# Reading a Helical Binder on a Bacterial GFA Family Protein

The target is a bacterial GFA family protein, and the sequence shown may be only one of its domains. The binder is a 78-residue helical minibinder. Structures and binding effects alike are computed by a structural model: they are likely, but nobody has verified them in an experiment.

Target sequence: MMTGGCLCGAVRYEVAADPVYTGHCHCRSCQRSSGAGHSTYVGVPRDAMTVHGEARAYAHTGGSGLQALRHFCPACGSQLFGTAEMDPEMATLYAGSLDDPSVIRPDAAINIRSRQPWDHIAGGLPEFEGMPPGAGGA

Starting binder sequence: NHFEFASIEDMLAFAQYTLRTDKSLSPSLRAWLERIIAALESFLASDDADDEEAAEDFYEEMQQYLFEFVMRRKKANQ

Structure prediction before any mutation:
Amino acid sequence: MMTGGCLCGAVRYEVAADPVYTGHCHCRSCQRSSGAGHSTYVGVPRDAMTVHGEARAYAHTGGSGLQALRHFCPACGSQLFGTAEMDPEMATLYAGSLDDPSVIRPDAAINIRSRQPWDHIAGGLPEFEGMPPGAGGA
Amino acid sequence: NHFEFASIEDMLAFAQYTLRTDKSLSPSLRAWLERIIAALESFLASDDADDEEAAEDFYEEMQQYLFEFVMRRKKANQ
Repeated sequence: MMTGGCLCGAVRYEVAADPVYTGHCHCRSCQRSSGAGHSTYVGVPRDAMTVHGEARAYAHTGGSGLQALRHFCPACGSQLFGTAEMDPEMATLYAGSLDDPSVIRPDAAINIRSRQPWDHIAGGLPEFEGMPPGAGGA
Repeated sequence: NHFEFASIEDMLAFAQYTLRTDKSLSPSLRAWLERIIAALESFLASDDADDEEAAEDFYEEMQQYLFEFVMRRKKANQ
């Protein structure tokens, strides 16, 4: 069971499932919303997640026409998890909100063409044989 | 590991091929892939497809959804 919450403790969550996916996203939206060079997120089944306290949501409608929500603590501002109409069965935990983020094993980095030059990817990615364009994790 | 498509058109080709050929998709994964395809087709048919900024934003959005789809499919297949 994974647990997490905001900086001030007003909002907490529990997840009774293992991660389904973990990624680093370097898109500009993730940079702006996190205030960092990328967002690290963990996909979990929504029905395995229990939230305590009152998170607030920021809604954004993307080019898909579907809404995505970023849930945060209104008392301290901490970003906690995301949900989206595109995939209503899942939630994405922001890895930094986990009580023990060291258990996270990222599967890939995405949108790296938007990565800032000061934002280094752990694990020696320049030494990794690159994936072909358009054939990513397929 | 990097996960990256070269274009929105390549995303659509991948998604359509997968829907057509992968007989093991669960009903929920199939429905999700169909939503992905619908979003890609609608965007490519829109006036926004000729707007470089709109296309880049949409690309980044769909890149994330396709990564998540591929990972969920991989986990479902063991």

The starting design meets the target through a short N-terminal segment and two of its three helices. In the N-terminal segment, the binder's F3 pairs backbone to backbone with the target's A109 and covers I110. Helix 2 lies along the target's 85–89 loop, where W32 and R35 both hydrogen-bond to the backbone of M86.

Helix 3 carries most of the interface. At its start, E56 forms a salt bridge with the target's R113, while E60 and E61 reach polar groups around N111, S114 and the G63–S64 turn. In its middle, Y65 sits on A84 and M86, and F67 fills a pocket lined by T22, G23, Y41, D107, A108 and I110. Towards its end, R72 forms salt bridges with D87 and E89. This design is the first baseline.

## Helix 3 at the glycine–serine turn

The first mutant is E61N, on helix 3. It should bind the target just as the baseline does. In the baseline, E61 rests on the target's G62 and hydrogen-bonds to S64 and to the backbone of G63 and S64. N61 keeps no steady contact, though nearby Q63 now hydrogen-bonds to the target's N111. Asparagine is shorter than glutamate and uncharged, which may be why it loses the turn. The baseline stays.

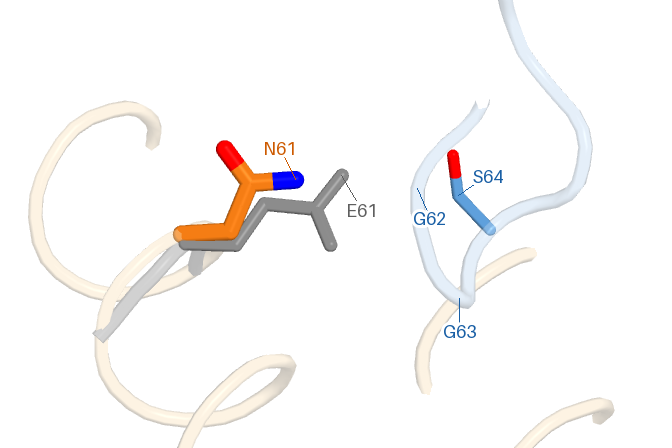
E61N beside the target's G62, G63 and S64, with the old side chain in gray, the new one in orange and the target's residues in blue. The close-ups each come from a single predicted structure, whose polar contacts are dashed; the text follows the consensus of the predictions, so the two can differ.

The same position is tried with a still smaller side chain, E61S. In terms of binding the target, this presumably makes the binder on par with the baseline. S61 also leaves the target's turn without a steady contact, and here no neighbour gains one. Together the two mutants suggest that E61's hydrogen bonds, though numerous, add little to predicted affinity. The baseline is unchanged.

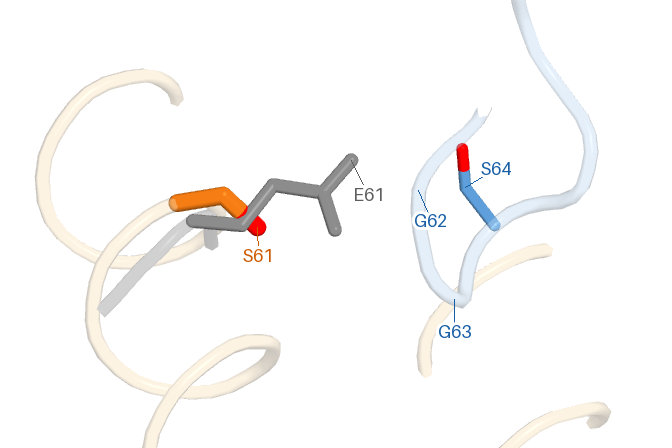
E61S beside the target's G62, G63 and S64.

## The N-terminal segment and the start of helix 3

A6K replaces a small residue in the N-terminal loop with a long, charged one. It seems to leave affinity intact. A6 only grazes the target's R113, and K6 settles on nothing. Elsewhere F3, F14 and Y17 pick up the target's P132, A135 and A138. Lysine next to an arginine offers no attraction of charge, which fits its lack of a partner. The baseline stands.

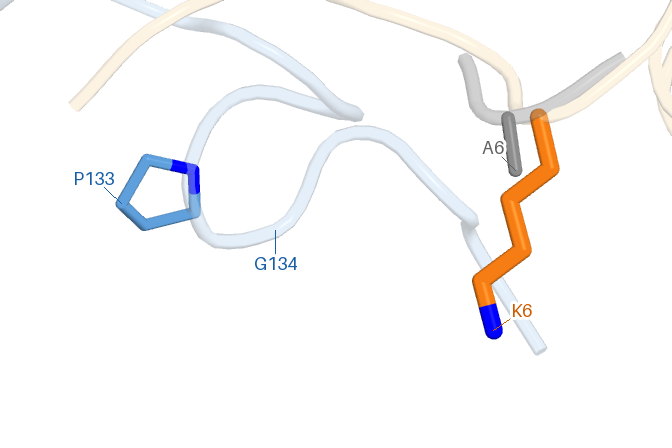
A6K near the target's P133 and G134.

Y59E is a replacement near the start of helix 3, where Y59 lies against the target's R113. Consequence of Y59E: weakened binding, by prediction. E59 does form a salt bridge with R113, but the binder shifts in its pose. W32 and R35 lose their hydrogen bonds to the backbone of M86, and R35 bonds to the backbone of S64 instead. Since E56 already pairs with R113, a second acid may add too little to repay the lost aromatic bulk. The mutant is set aside.

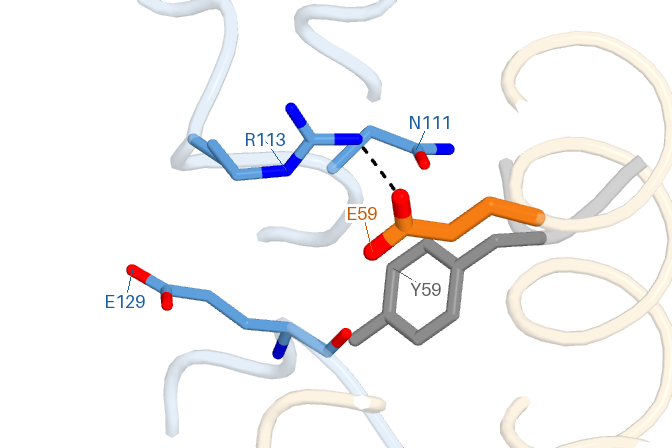
Y59E near the target's N111, R113 and E129.

E60D shortens an acidic side chain one position further on. The mutant should match the baseline in predicted binding. E60 touches the target's C27 and N111, hydrogen-bonds to S114, and uses its own backbone to bond to N111. D60 keeps the contacts with C27 and N111 but gives up both hydrogen bonds, gaining a salt bridge with R113. The retained negative charge probably explains why the exchange is even. The baseline remains.

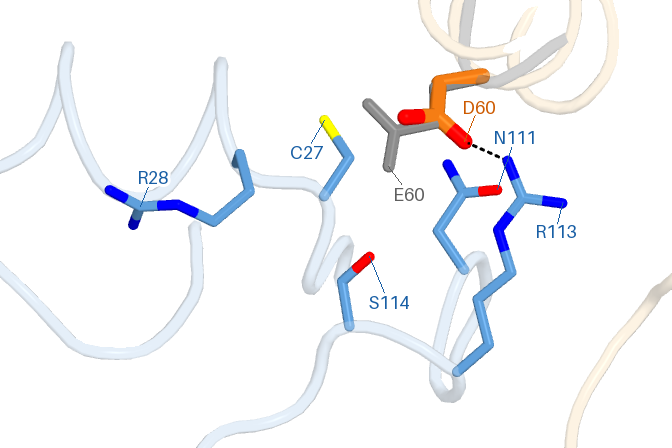
E60D among the target's C27, R28, N111, R113 and S114.

E4Q removes a negative charge from the N-terminal loop. In terms of binding the target, it presumably leaves the binder level with the baseline. E4 makes only marginal contact with the target's I112 and R113, and Q4 only with I112. With so little contact at the outset, there is little for the lost charge to change. The baseline is kept.

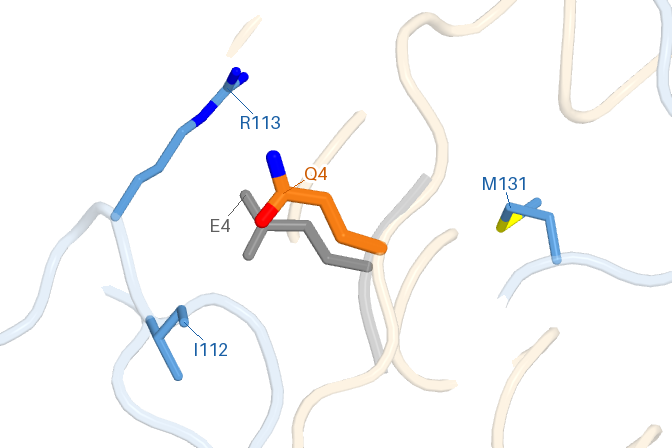
E4Q near the target's I112, R113 and M131.

F3Y adds a hydroxyl to the ring that anchors the N-terminal segment. It seems to leave affinity intact, even though the contacts change considerably. F3's backbone pairing with the target's A109 and its contact with I110 both disappear, and Y3 lies against F128 instead. Y59 gains a hydrogen bond to the backbone of E129, E4 comes near that residue's like charge, and R72 loses Y21. Tyrosine is still aromatic, so it can plausibly trade one greasy surface for another. The baseline does not move.

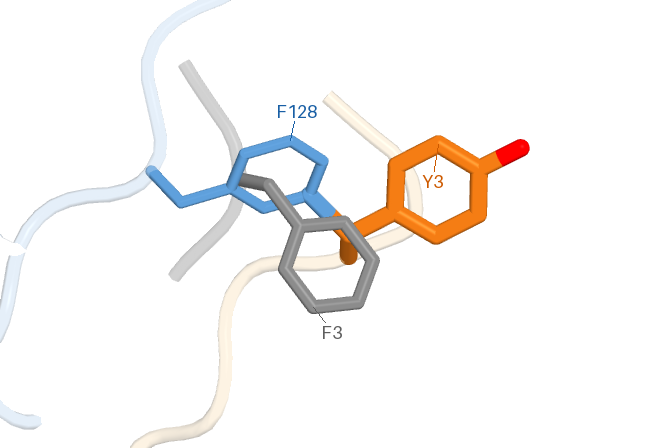
F3Y near the target's F128, with the old binder laid onto the new pose.

F5R puts a positive charge where a phenylalanine has no steady contact with the target. Consequence of F5R: preserved binding, as modelled. R5 finds no partner either, but the pose shifts around it. The salt bridge to the target's R113 passes from E56 to E4, F3 moves onto R113, and F14 reaches M131. Y59 lets go of R113, and Q64 of Y41. These gains and losses appear to offset each other. The baseline holds.

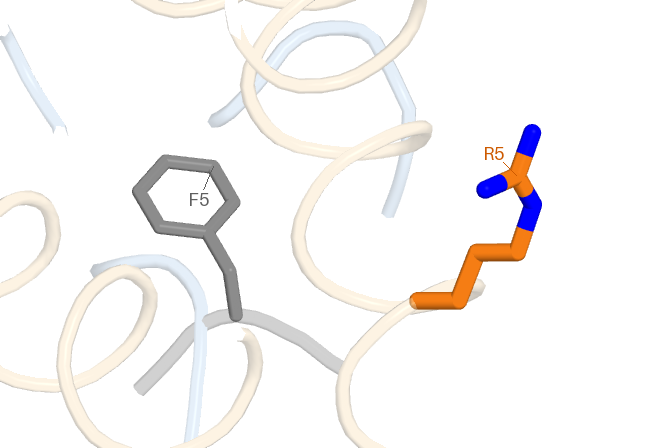
F5R, with the old binder laid onto the new pose and no target residue close enough to be drawn.

## The middle and far end of helix 3

The next mutant joins N1Q, at the first residue, to F67L, in the middle of helix 3. It should bind the target less avidly than the baseline. N1 makes only slight contact and Q1 none that lasts. F67 contacts six target residues, whereas L67 keeps only I110 and adds P132. The pose shifts, E60's backbone loses its bond to N111, and Q63 and Q64 lose N111 and Y41. Leucine is smaller than phenylalanine and not aromatic, so it may fill the pocket poorly, but the pair does not isolate its share. The baseline stays.

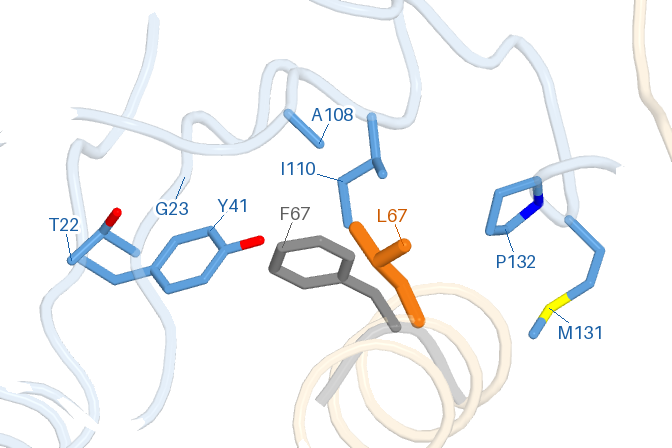
F67L among the target's T22, G23, Y41, A108, I110, M131 and P132.

K75N shortens a side chain near the far end of helix 3. In terms of binding the target, it presumably makes the binder neither better nor worse than the baseline. K75 lies against the target's V20, while N75 hydrogen-bonds to that residue's backbone. One modest contact replaces another, which fits the level result. The baseline is retained.

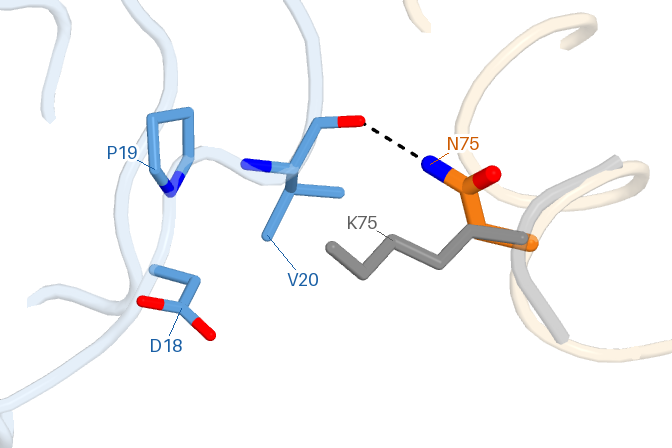
K75N near the target's D18, P19 and V20.

Q63N trims one carbon from an amide side chain facing the target's N111. It seems to enhance affinity. Q63 merely lies against N111, while N63 hydrogen-bonds to it; F67 gives up its contact with Y41. The shorter amide may suit this spot better. The bond cannot be the whole reason, however, because Q63 also made one to N111 in the E61N mutant, without a predicted gain. Q63N becomes the new baseline.

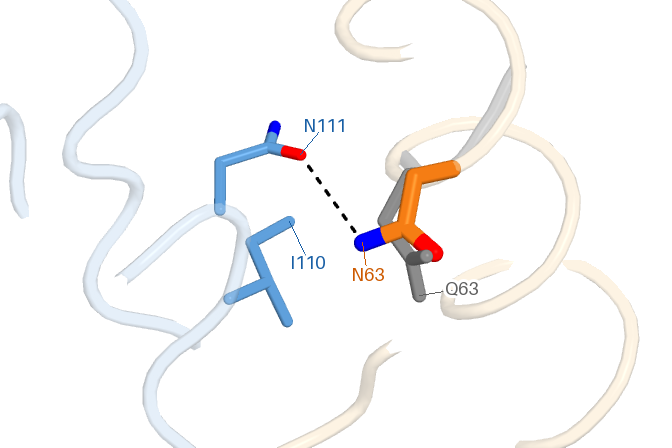
Q63N beside the target's I110 and N111.

N1V is now combined with N63W, which places a large aromatic at the position just changed. Consequence of N1V + N63W: much weaker binding, by prediction. V1 moves from the target's P126 to E127. W63 touches I110, N111 and F128 but has no hydrogen bond to N111. F3 loses both its backbone pairing with A109 and its hold on I110, and R35 loses its packing on M86. Tryptophan's bulk may crowd out the N-terminal segment, though N1V could contribute. The baseline keeps N1 and N63.

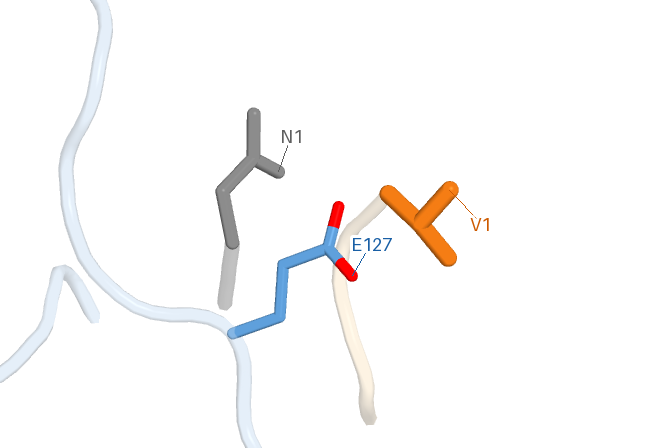
N1V near the target's E127, with the old binder laid onto the new pose.

Y65L replaces an aromatic residue in the middle of helix 3. The mutant should bind the target less avidly than the baseline. Y65 covers the target's A84 and M86, and L65 reaches only M86. Nearby, M62 loses M86, F58 loses S64, and E61 loses its hydrogen bond to the backbone of S64. Leucine's smaller, non-aromatic side chain probably leaves this patch less well covered. Y65 stays in the baseline.

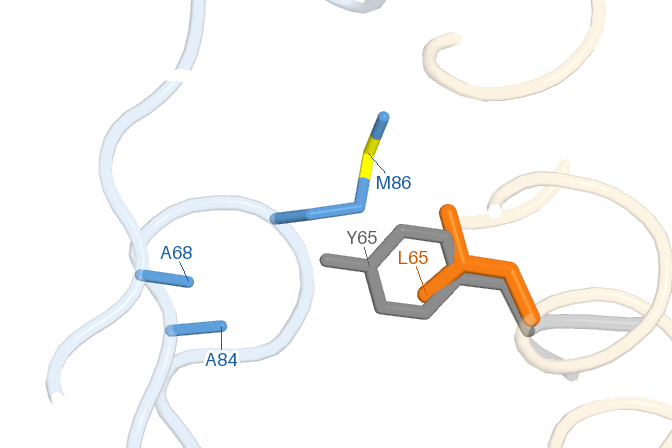
Y65L near the target's A68, A84 and M86.

## Helix 2 along the 85–89 loop

D10A, on helix 1, is paired with W32M, on helix 2. In terms of binding the target, D10A + W32M presumably makes the binder far superior to the baseline. Position 10 has no steady contact before or after. W32 hydrogen-bonds to the backbone of the target's M86 and covers M86 and D87, while M32 keeps only D87. R35 gains L66, and R72 gains packing on D87. These small gains do not account for so large an effect, nor can it be assigned to either replacement. Both are carried into the new baseline.

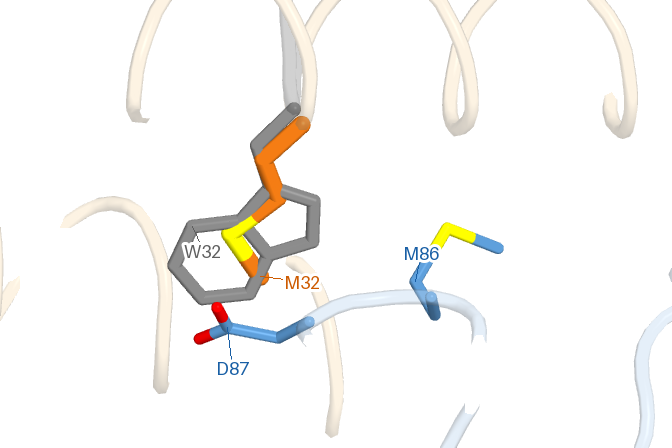
W32M near the target's M86 and D87.

M32F returns an aromatic ring to the same position. It seems to leave affinity intact. F32 covers both M86 and D87 of the target, but R35 loses L66, I36 loses M86 and F58 loses S64. E68 also comes close to the like charge of D87. Phenylalanine's larger surface may be offset by those losses. The baseline keeps M32.

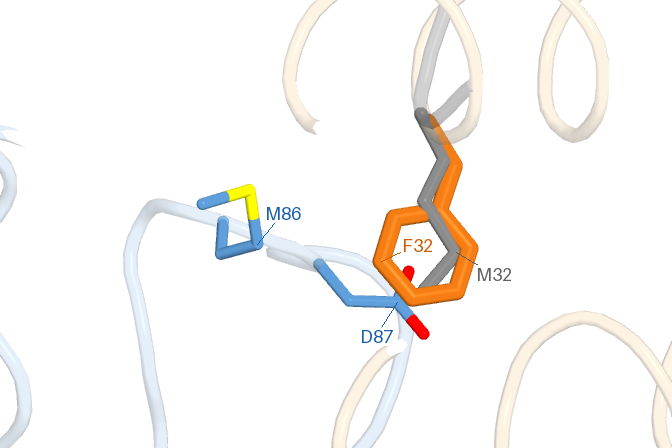
M32F near the target's M86 and D87.

R35W, on helix 2, is joined by R72K, on helix 3. Consequence of R35W + R72K: weakened binding, as predicted. R35 hydrogen-bonds to the backbone of the target's M86 and lies on M86 and L66; W35 keeps only L66. K72 loses V20 but retains its salt bridges with D87 and E89, and K75 gains a hydrogen bond to the backbone of P19. Since lysine preserves the charge at 72, the arginine lost at 35 is the likelier cause, though this is not isolated. Both arginines stay.

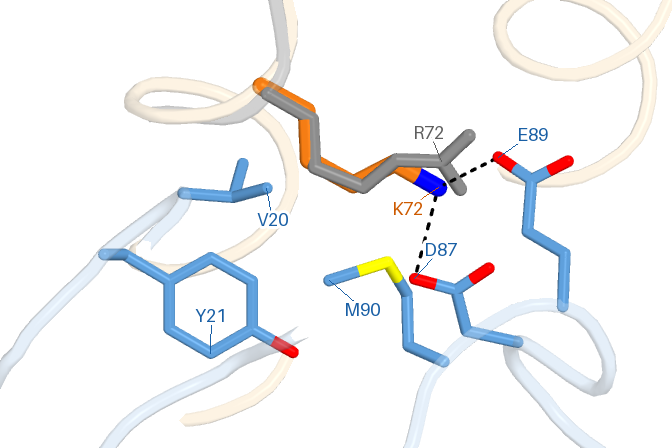
R72K among the target's V20, Y21, D87, E89 and M90.

S28K sets a positive charge near the target's E89. This mutant should bind the target just as the baseline does. S28 hydrogen-bonds to E89, while K28 only lies against it, with no salt bridge in the model. Losing one polar contact and gaining a longer side chain may roughly balance. The baseline keeps S28.

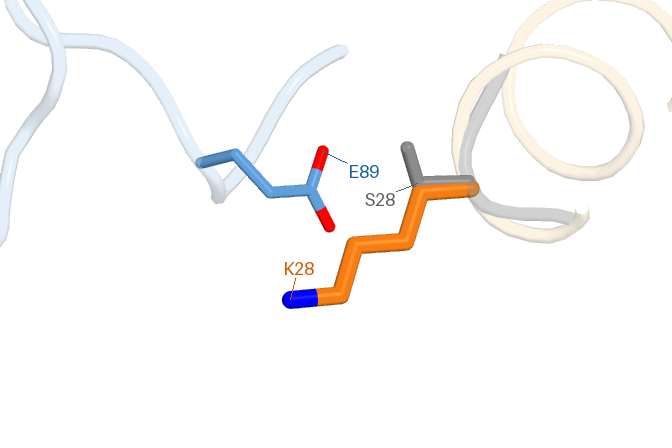
S28K beside the target's E89.

## Helix 3 facing Y41

Q64K exchanges a neutral polar side chain for a longer, positively charged one. In terms of binding the target, it presumably makes the binder superior to the baseline. Q64 lies on the target's Y41 and I110; K64 keeps Y41 and exchanges I110 for C25. Lysine's long hydrocarbon stretch may suit the surface beside the aromatic ring, though so small a change in contacts explains the gain only in part. Q64K joins the baseline.

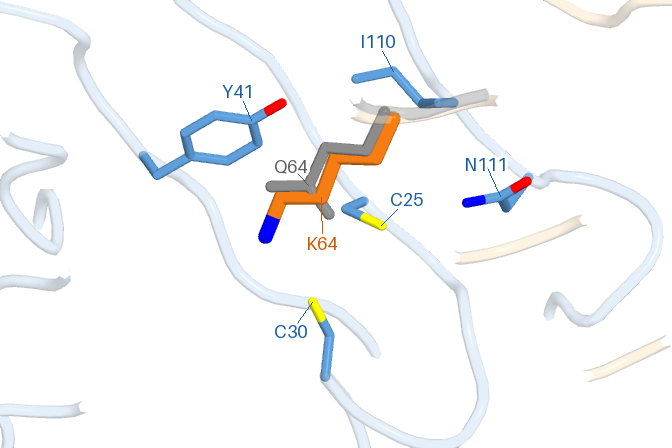
Q64K among the target's C25, C30, Y41, I110 and N111.

## The assembled interface

The last baseline is also the best design overall, and its predicted binding is far stronger than the starting design's. It carries D10A, W32M, Q63N and Q64K.

Final binder sequence: NHFEFASIEAMLAFAQYTLRTDKSLSPSLRAMLERIIAALESFLASDDADDEEAAEDFYEEMNKYLFEFVMRRKKANQ

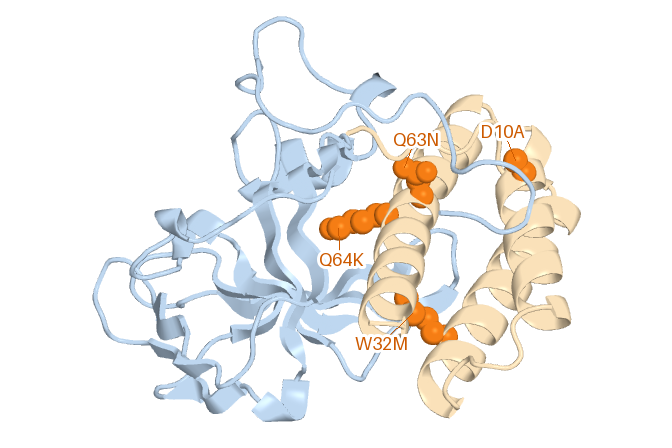
The whole final complex, with the target in pale blue, the binder in pale orange and the side chains that differ from the start as orange spheres.

In the final model, the backbones of N1 and F3 both pair with the target's A109, and E4 hydrogen-bonds to the backbone of N111 and I112. E68, once close to the like charge of D87, now hydrogen-bonds to Y41.

## What this target wants from a binder

The predictions favor a helix 3 that brings aromatic bulk to the target's central surface. Position 65 wants tyrosine rather than leucine, to cover A84 and M86. Position 67 probably wants phenylalanine for the pocket between T22 and I110, although leucine was tried there only alongside N1Q. Position 59 is better served by tyrosine than by glutamate, even with R113 close by.

Beside N111, position 63 favors the compact amide of asparagine over glutamine. Tryptophan there is best avoided, with the caution that it came together with N1V. At position 64, facing Y41 and C25, lysine is favored over glutamine.

On helix 2, arginine at 35 appears worth keeping for its hold on M86, though its replacement was tested only together with R72K. Position 72 needs a positive charge for D87 and E89, and lysine preserves those salt bridges. Position 32 accepts methionine or phenylalanine equally. Whether losing tryptophan there helped, or losing the acid at position 10 did, remains open.

Other positions are forgiving. Single replacements at 3, 4, 5, 6, 28, 60, 61 and 75 leave predicted binding about level, even where hydrogen bonds vanish. The broader lesson is to avoid judging a replacement by its new contact alone: a fresh salt bridge or a larger surface gains little if neighbouring residues lose their hold.